Fitting a minibinder to a CopG family transcriptional regulator

A long, mostly helical surface that mixes hydrophobic side chains with arginines and other polar groups poses a double problem: a partner must cover the greasy parts while compensating the polar ones for the water they lose. Here that surface belonged to a CopG family transcriptional regulator from Coriobacteriia, and the partner was a two-helix minibinder of 87 residues. All structures and outcomes below were computed, not measured.

Target sequence: MERYPERLYVRLAREDKERAQEVAGAMGLSLSDLVRLMVRLAAADPGLAARAASEGGPIVLDTATCLRIARELRRWGYHYNQGVHALNSVAFHLRHGSRDYGDMAEALRDARAELSAVNGAAGGLCREMASLTGRAALFL

Starting binder: GLRELLDALIRHMRNLLDNSEVVEEKVSAFVEGFDAAEGDADKRDVVRELRRFAPEYFRHLDRAGANVGNAQRTILDLIDAFEEANA

Each variant was made from the best design so far, called the baseline, and compared with it. Mutated residues always belong to the binder.

Val27, in the first helix, lay against the target's Leu87, Leu108 and Arg112. The Val27 to Trp mutation was predicted to compromise affinity severely. No reliable bound structure emerged, probably because the indole could not fit a space suited to valine.

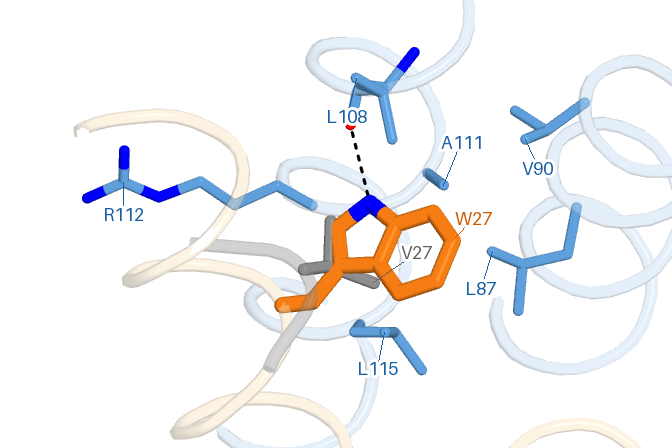
Val27 to Trp near target Leu87, Leu108 and Arg112, with the old side chain gray, the new one orange and target residues blue. Throughout, dashed lines are the polar contacts of just the one model drawn; the text follows the consensus of the predictions, so the two can differ.

Phe30 to Tyr, Phe34 to Ile and Leu78 to Arg came together. Phe34 had rested on target Ala105 and Leu108, while Phe30 grazed Leu108 and Leu78 grazed Cys66. The set was expected to weaken binding greatly. The binder could not be placed with confidence, and either lost aromatic surface or the added charge might have been responsible.

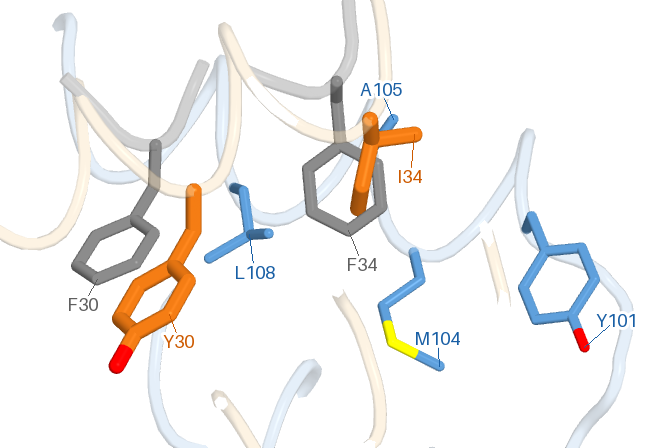
Phe34 to Ile and Phe30 to Tyr near target Ala105 and Leu108.

The next variant combined Leu17 to Trp, Ser28 to Gln and Phe82 to His. Leu17 had met target Cys126 and Arg127, Ser28 had brushed Arg112, and Phe82 had covered a patch including Leu61 and Phe139. Against the baseline, it ranked lower for predicted binding. Its bound arrangement was uncertain, and no single mutation could be blamed.

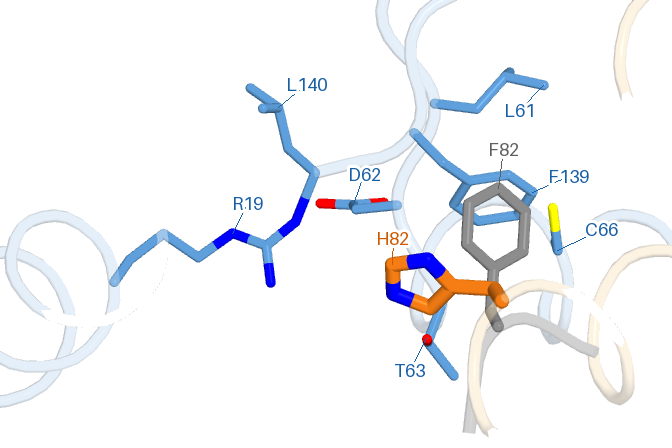
Phe82 to His near target Leu61, Cys66 and Phe139.

Leu16, in the first helix, touched target Trp76. Adding Leu16 to Phe was predicted to make binding much tighter, and this variant became the baseline. The ring reached target Tyr80, Val118 and Ala122, and binder Met13 gained contact with Trp76 and Leu125, although contacts with target Ala130 were lost. The larger, flat side chain probably filled the space between the target's helices better.

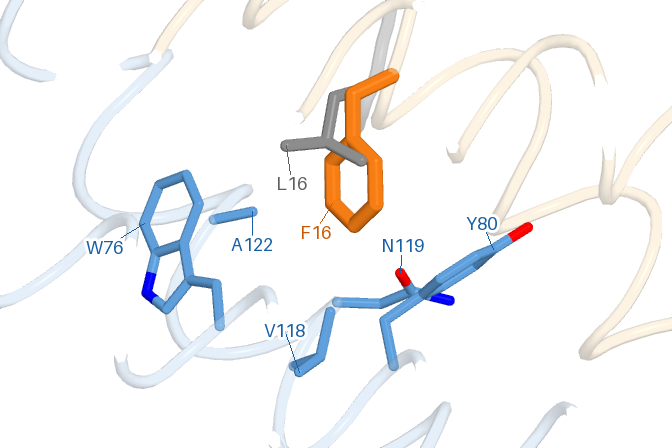
Leu16 to Phe among target Trp76, Tyr80, Val118 and Ala122.

Ile75, in the second helix, sat among target Cys66, Ile69, Ala70 and Leu73. As a variant of the baseline, Ile75 to Thr was a weaker predicted binder. Threonine kept only Ala70 and Leu73, suggesting that a smaller, polar side chain matched this hydrophobic patch poorly.

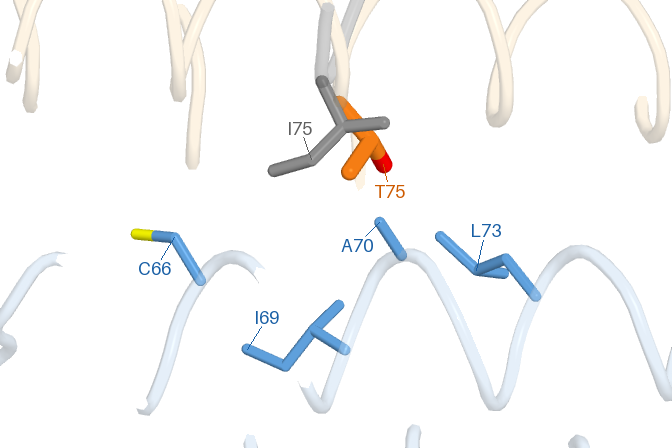
Ile75 to Thr beside target Cys66, Ile69, Ala70 and Leu73.

Phe16 to Leu, Asp35 to Tyr and Leu61 to Asn altered the ring beside target Tyr80, a salt bridge to Arg109, and a leucine lying on Tyr80 and Leu87. When they were introduced, modelled binding declined sharply. No dependable complex resulted. Undoing Phe16 likely contributed, but the cost of the other mutations could not be separated.

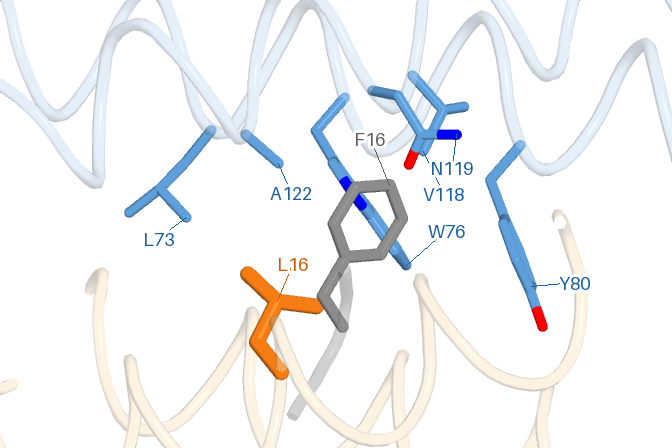
Phe16 to Leu near target Trp76, Tyr80 and Val118.

Met13 contacted target Trp76, Leu125, Cys126 and Met129. The Met13 to Leu mutation spared predicted affinity but was not retained. Leucine held only Trp76 and Leu125, which apparently gave enough hydrophobic contact.

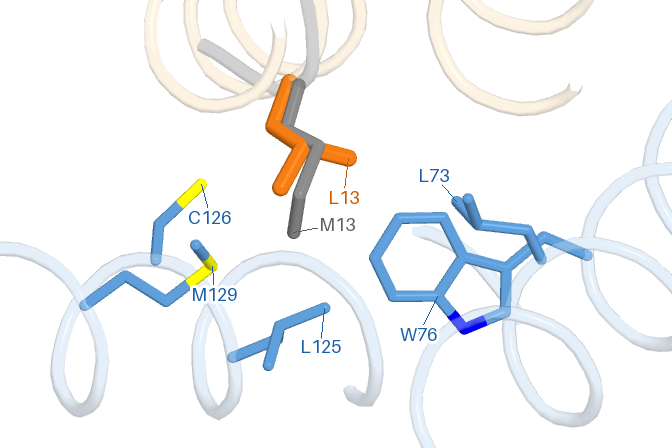
Met13 to Leu among target Trp76, Leu125, Cys126 and Met129.

Arg14 only skimmed target Cys126, Ala130 and Thr133. Arg14 to Gln was expected to weaken binding. Glutamine still grazed Cys126, and such marginal contacts did not explain the decline.

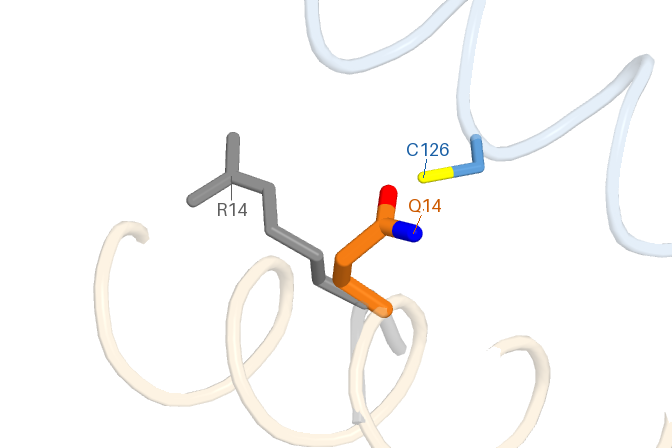
Arg14 to Gln near target Cys126, with the old binder laid onto the new pose.

Arg14 to Gln was then joined by Phe30 to Leu, on the fringe of target Leu108, and Phe82 to Ile, where the ring had met Leu61, Asp62, Cys66 and Phe139. This variant ranked far below the baseline for predicted binding. Without a trustworthy structure, the cause remained open.

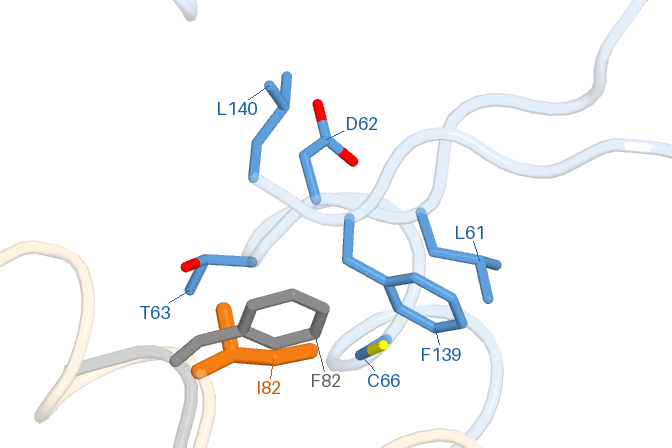
Phe82 to Ile near target Leu61, Asp62, Cys66 and Phe139.

Arg3 to Met, Glu24 to Leu and His60 to Phe replaced polar residues. Arg3 had hydrogen-bonded to the backbone of target Arg135, Glu24 had bonded to Ser116 and Asn119, and His60 had brushed Tyr80. Adding them was predicted to make binding no different. Met3 touched target Ala137, Leu24 lay along Arg112, Leu115, Ser116 and Asn119, and Phe60 made no lasting contact. New packing may have offset the lost hydrogen bonds.

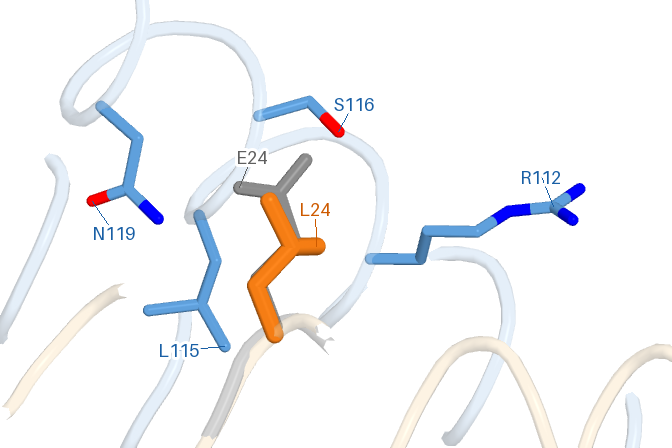
Glu24 to Leu beside target Arg112, Leu115, Ser116 and Asn119.

Phe34, late in the first helix, rested on target Tyr101, Ala105 and Leu108. Phe34 to Arg was a far weaker predicted binder. No convincing complex formed, plausibly because a charged group could not replace a ring on this nonpolar surface.

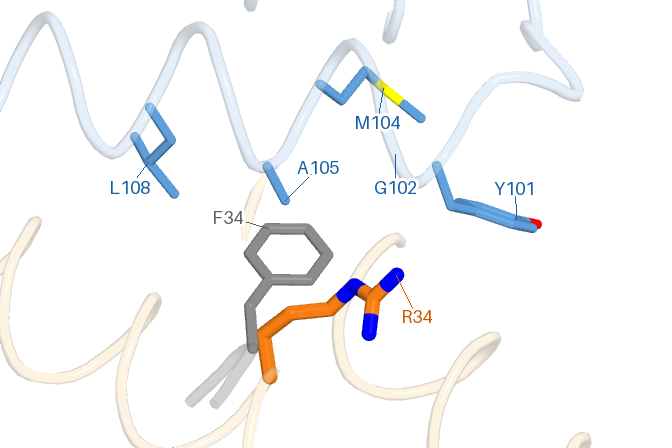
Phe34 to Arg near target Tyr101, Ala105 and Leu108.

Leu2, at the start of the first helix, touched target Phe139. When Leu2 to Pro was introduced, modelled binding improved, giving a new baseline. Proline kept that contact, while binder Met13 reached target Leu73, Leu78 settled on Cys66, and the Gly65 backbone bonded to Tyr80. A residue suited to a helix's first turn may have subtly adjusted the fit.

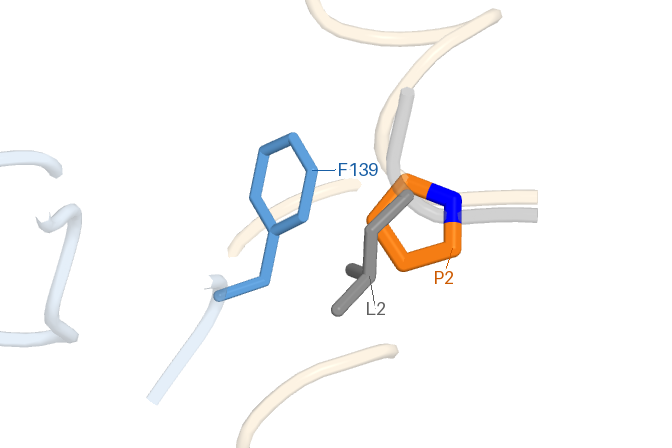
Leu2 to Pro beside target Phe139.

Leu9 to Val, Met13 to Tyr and Ile75 to Trp followed. Leu9 and Met13 had shared target Met129, and Met13 and Ile75 had shared Leu73. The mutations severely compromised predicted affinity. Val9 kept Met129, Tyr13 traded it for Ala122, and Trp75 left isoleucine's patch for target Leu61. Crowding by the larger rings was a plausible cause.

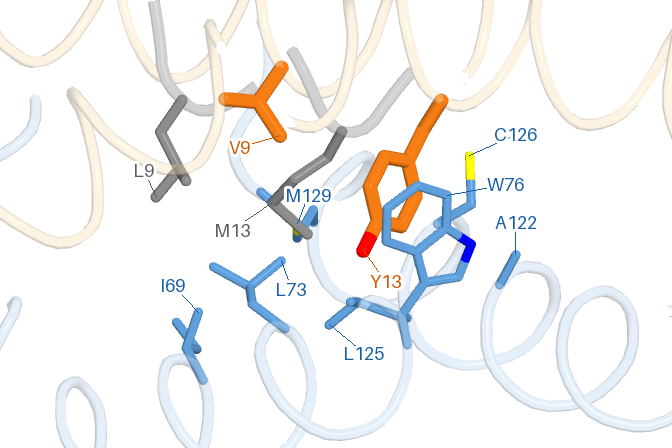
Met13 to Tyr and Leu9 to Val near target Leu73, Trp76 and Met129.

Asn86, near the binder's end, hydrogen-bonded through its backbone to target Arg11. Asn86 to Leu was expected to leave binding as it was. Leucine touched target Leu37 instead, perhaps an even exchange at the periphery.

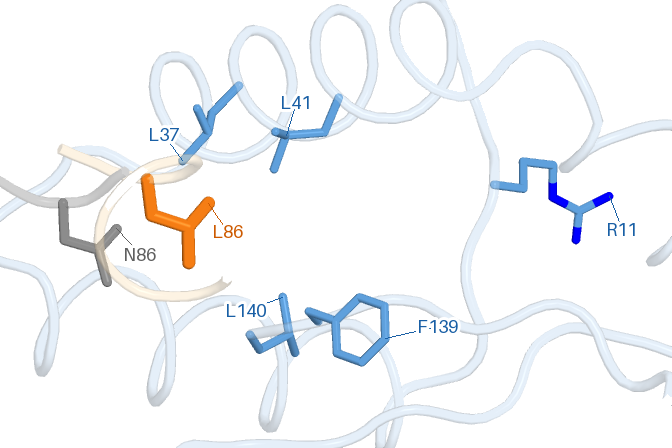
Asn86 to Leu near target Arg11 and Leu37.

Tyr57 to Ile, Val68 to Leu and Phe82 to Ile all lay in the second helix. Tyr57 had touched target Leu87, Val68 had touched Trp76, and Phe82 had covered the patch around Leu61 and Phe139. The variant ranked higher for predicted binding and became the baseline. Ile57 had no steady partner, Leu68 spanned target Trp76 and Tyr80, and Ile82 met Thr63, Phe139 and Leu140. Leucine's longer reach may have helped, though no mutation was tested alone.

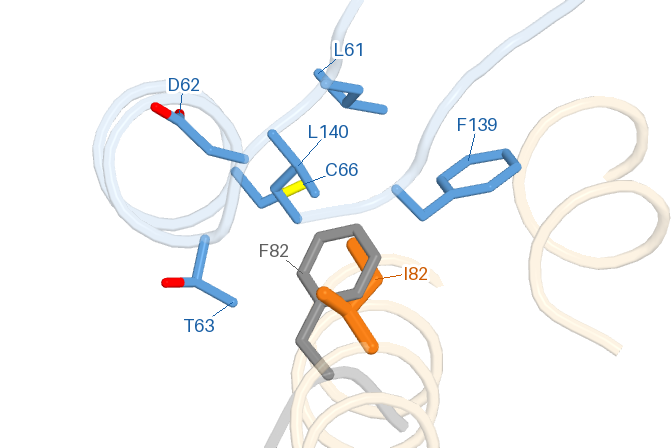
Phe82 to Ile near target Thr63, Phe139 and Leu140.

Ala85, at the tail of the second helix, had no persistent target contact. Adding Ala85 to Leu was predicted to make binding no different. Leucine only grazed target Phe139, presumably burying little surface.

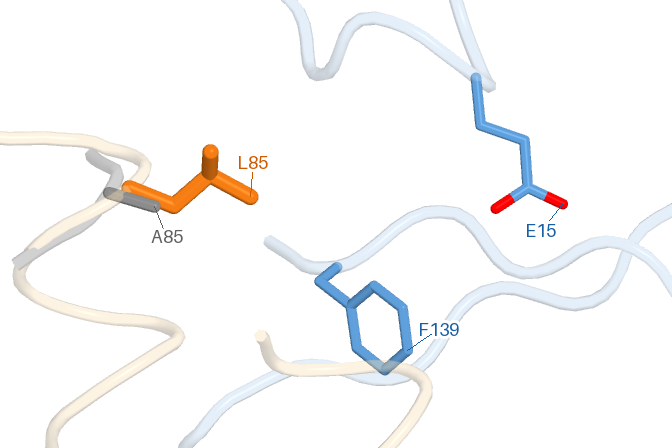
Ala85 to Leu near target Glu15 and Phe139.

Pro2 to Glu, beside target Phe139, came with Arg14 to Gln and Phe30 to Leu, at positions that lightly touched Cys126 and Leu108 respectively. The variant was an equally effective predicted binder, so the baseline stayed. Those contacts persisted, and glutamate, like proline, suits a helix start. Gln14, Leu30 and Ile82 had fared badly together earlier, so their effect apparently depended on the surrounding sequence.

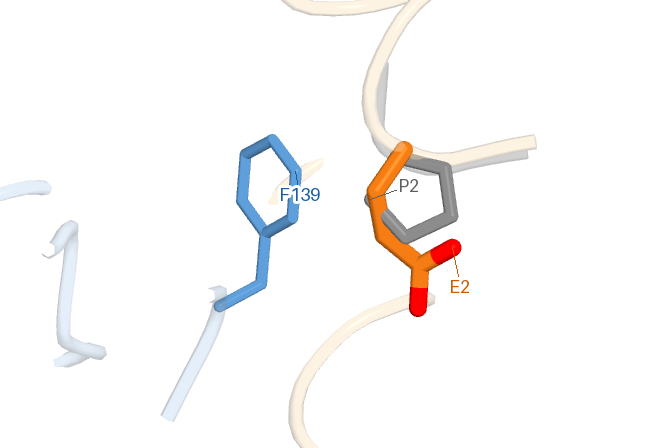
Pro2 to Glu beside target Phe139.

Ser20 to Gln, Arg44 to Val and Ala71 to Ile changed a hydrogen-bond partner of target Asn119, a positive charge close to Arg99, and a faint contact with Leu73. When they were introduced, modelled binding declined. Gln20 kept the hydrogen bonds, Val44 removed the repulsion and Ile71 pressed on Leu73, but binder Phe16 lost target Tyr80 and Leu9 lost Met129. Added bulk may have disturbed packing elsewhere.

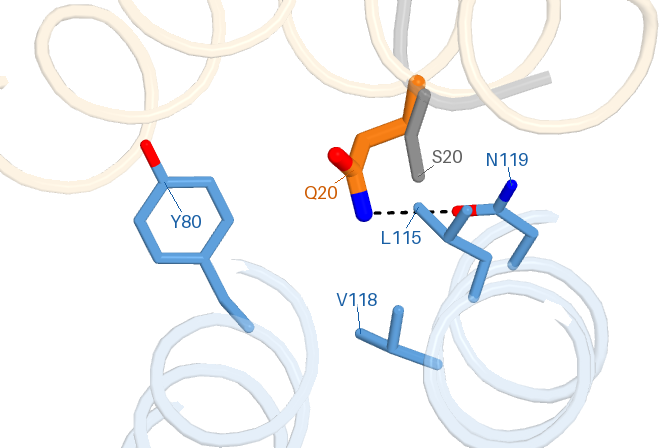
Ser20 to Gln near target Tyr80 and Asn119.

Glu21 to Asp, Asp40 to Ile and Ile75 to Tyr changed residues lying on target Asn119, Tyr101 and the patch from Cys66 to Leu73, respectively. The mutations compromised predicted affinity. Each kept its partners, with Asp21 and Tyr75 adding hydrogen bonds, but binder Met13, Gln72 and Leu78 lost packing. The tyrosine may have crowded its neighbours, although its effect was not isolated.

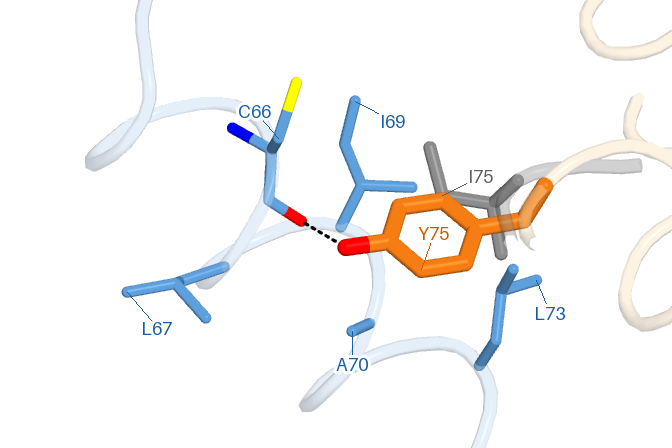
Ile75 to Tyr beside target Cys66, Ile69, Ala70 and Leu73.

The best design carried Leu2 to Pro, Leu16 to Phe, Tyr57 to Ile, Val68 to Leu and Phe82 to Ile. It ranked far above the start for predicted binding, with a confidently modelled interface.

Final binder: GPRELLDALIRHMRNFLDNSEVVEEKVSAFVEGFDAAEGDADKRDVVRELRRFAPEIFRHLDRAGANLGNAQRTILDLIDAIEEANA

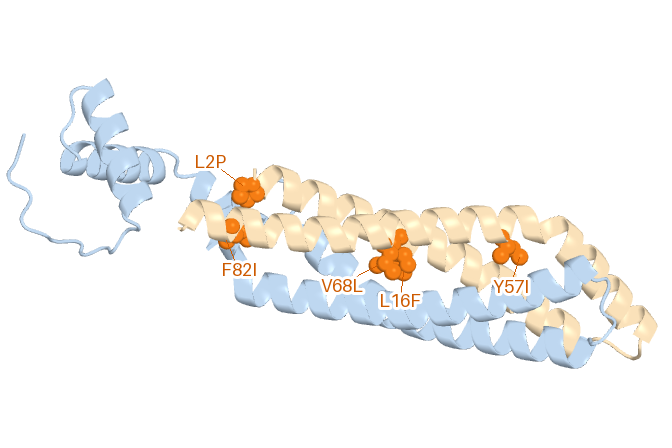
The final complex, with the target pale blue, the binder pale orange and side chains that differ from the start as orange spheres.

Overall, the predictions favored closely fitted hydrophobic side chains along both binder helices. The clearest preferences were Phe16 beside target Trp76 and Tyr80, compact Val27 and aromatic Phe34 around target Leu108, and Ile75 against target Ile69 and Leu73. Position 13 accepted methionine or leucine, proline suited position 2, and Leu68 and Ile82 were favored as part of a group. Hydrogen bonds to target Asn119 and a salt bridge to Arg109 accompanied this core. The predictions disfavored great bulk at position 27, positive charge at 34, and a small polar residue or, less certainly, a large ring at 75, while extra hydrophobicity at 85 or 86 brought no gain.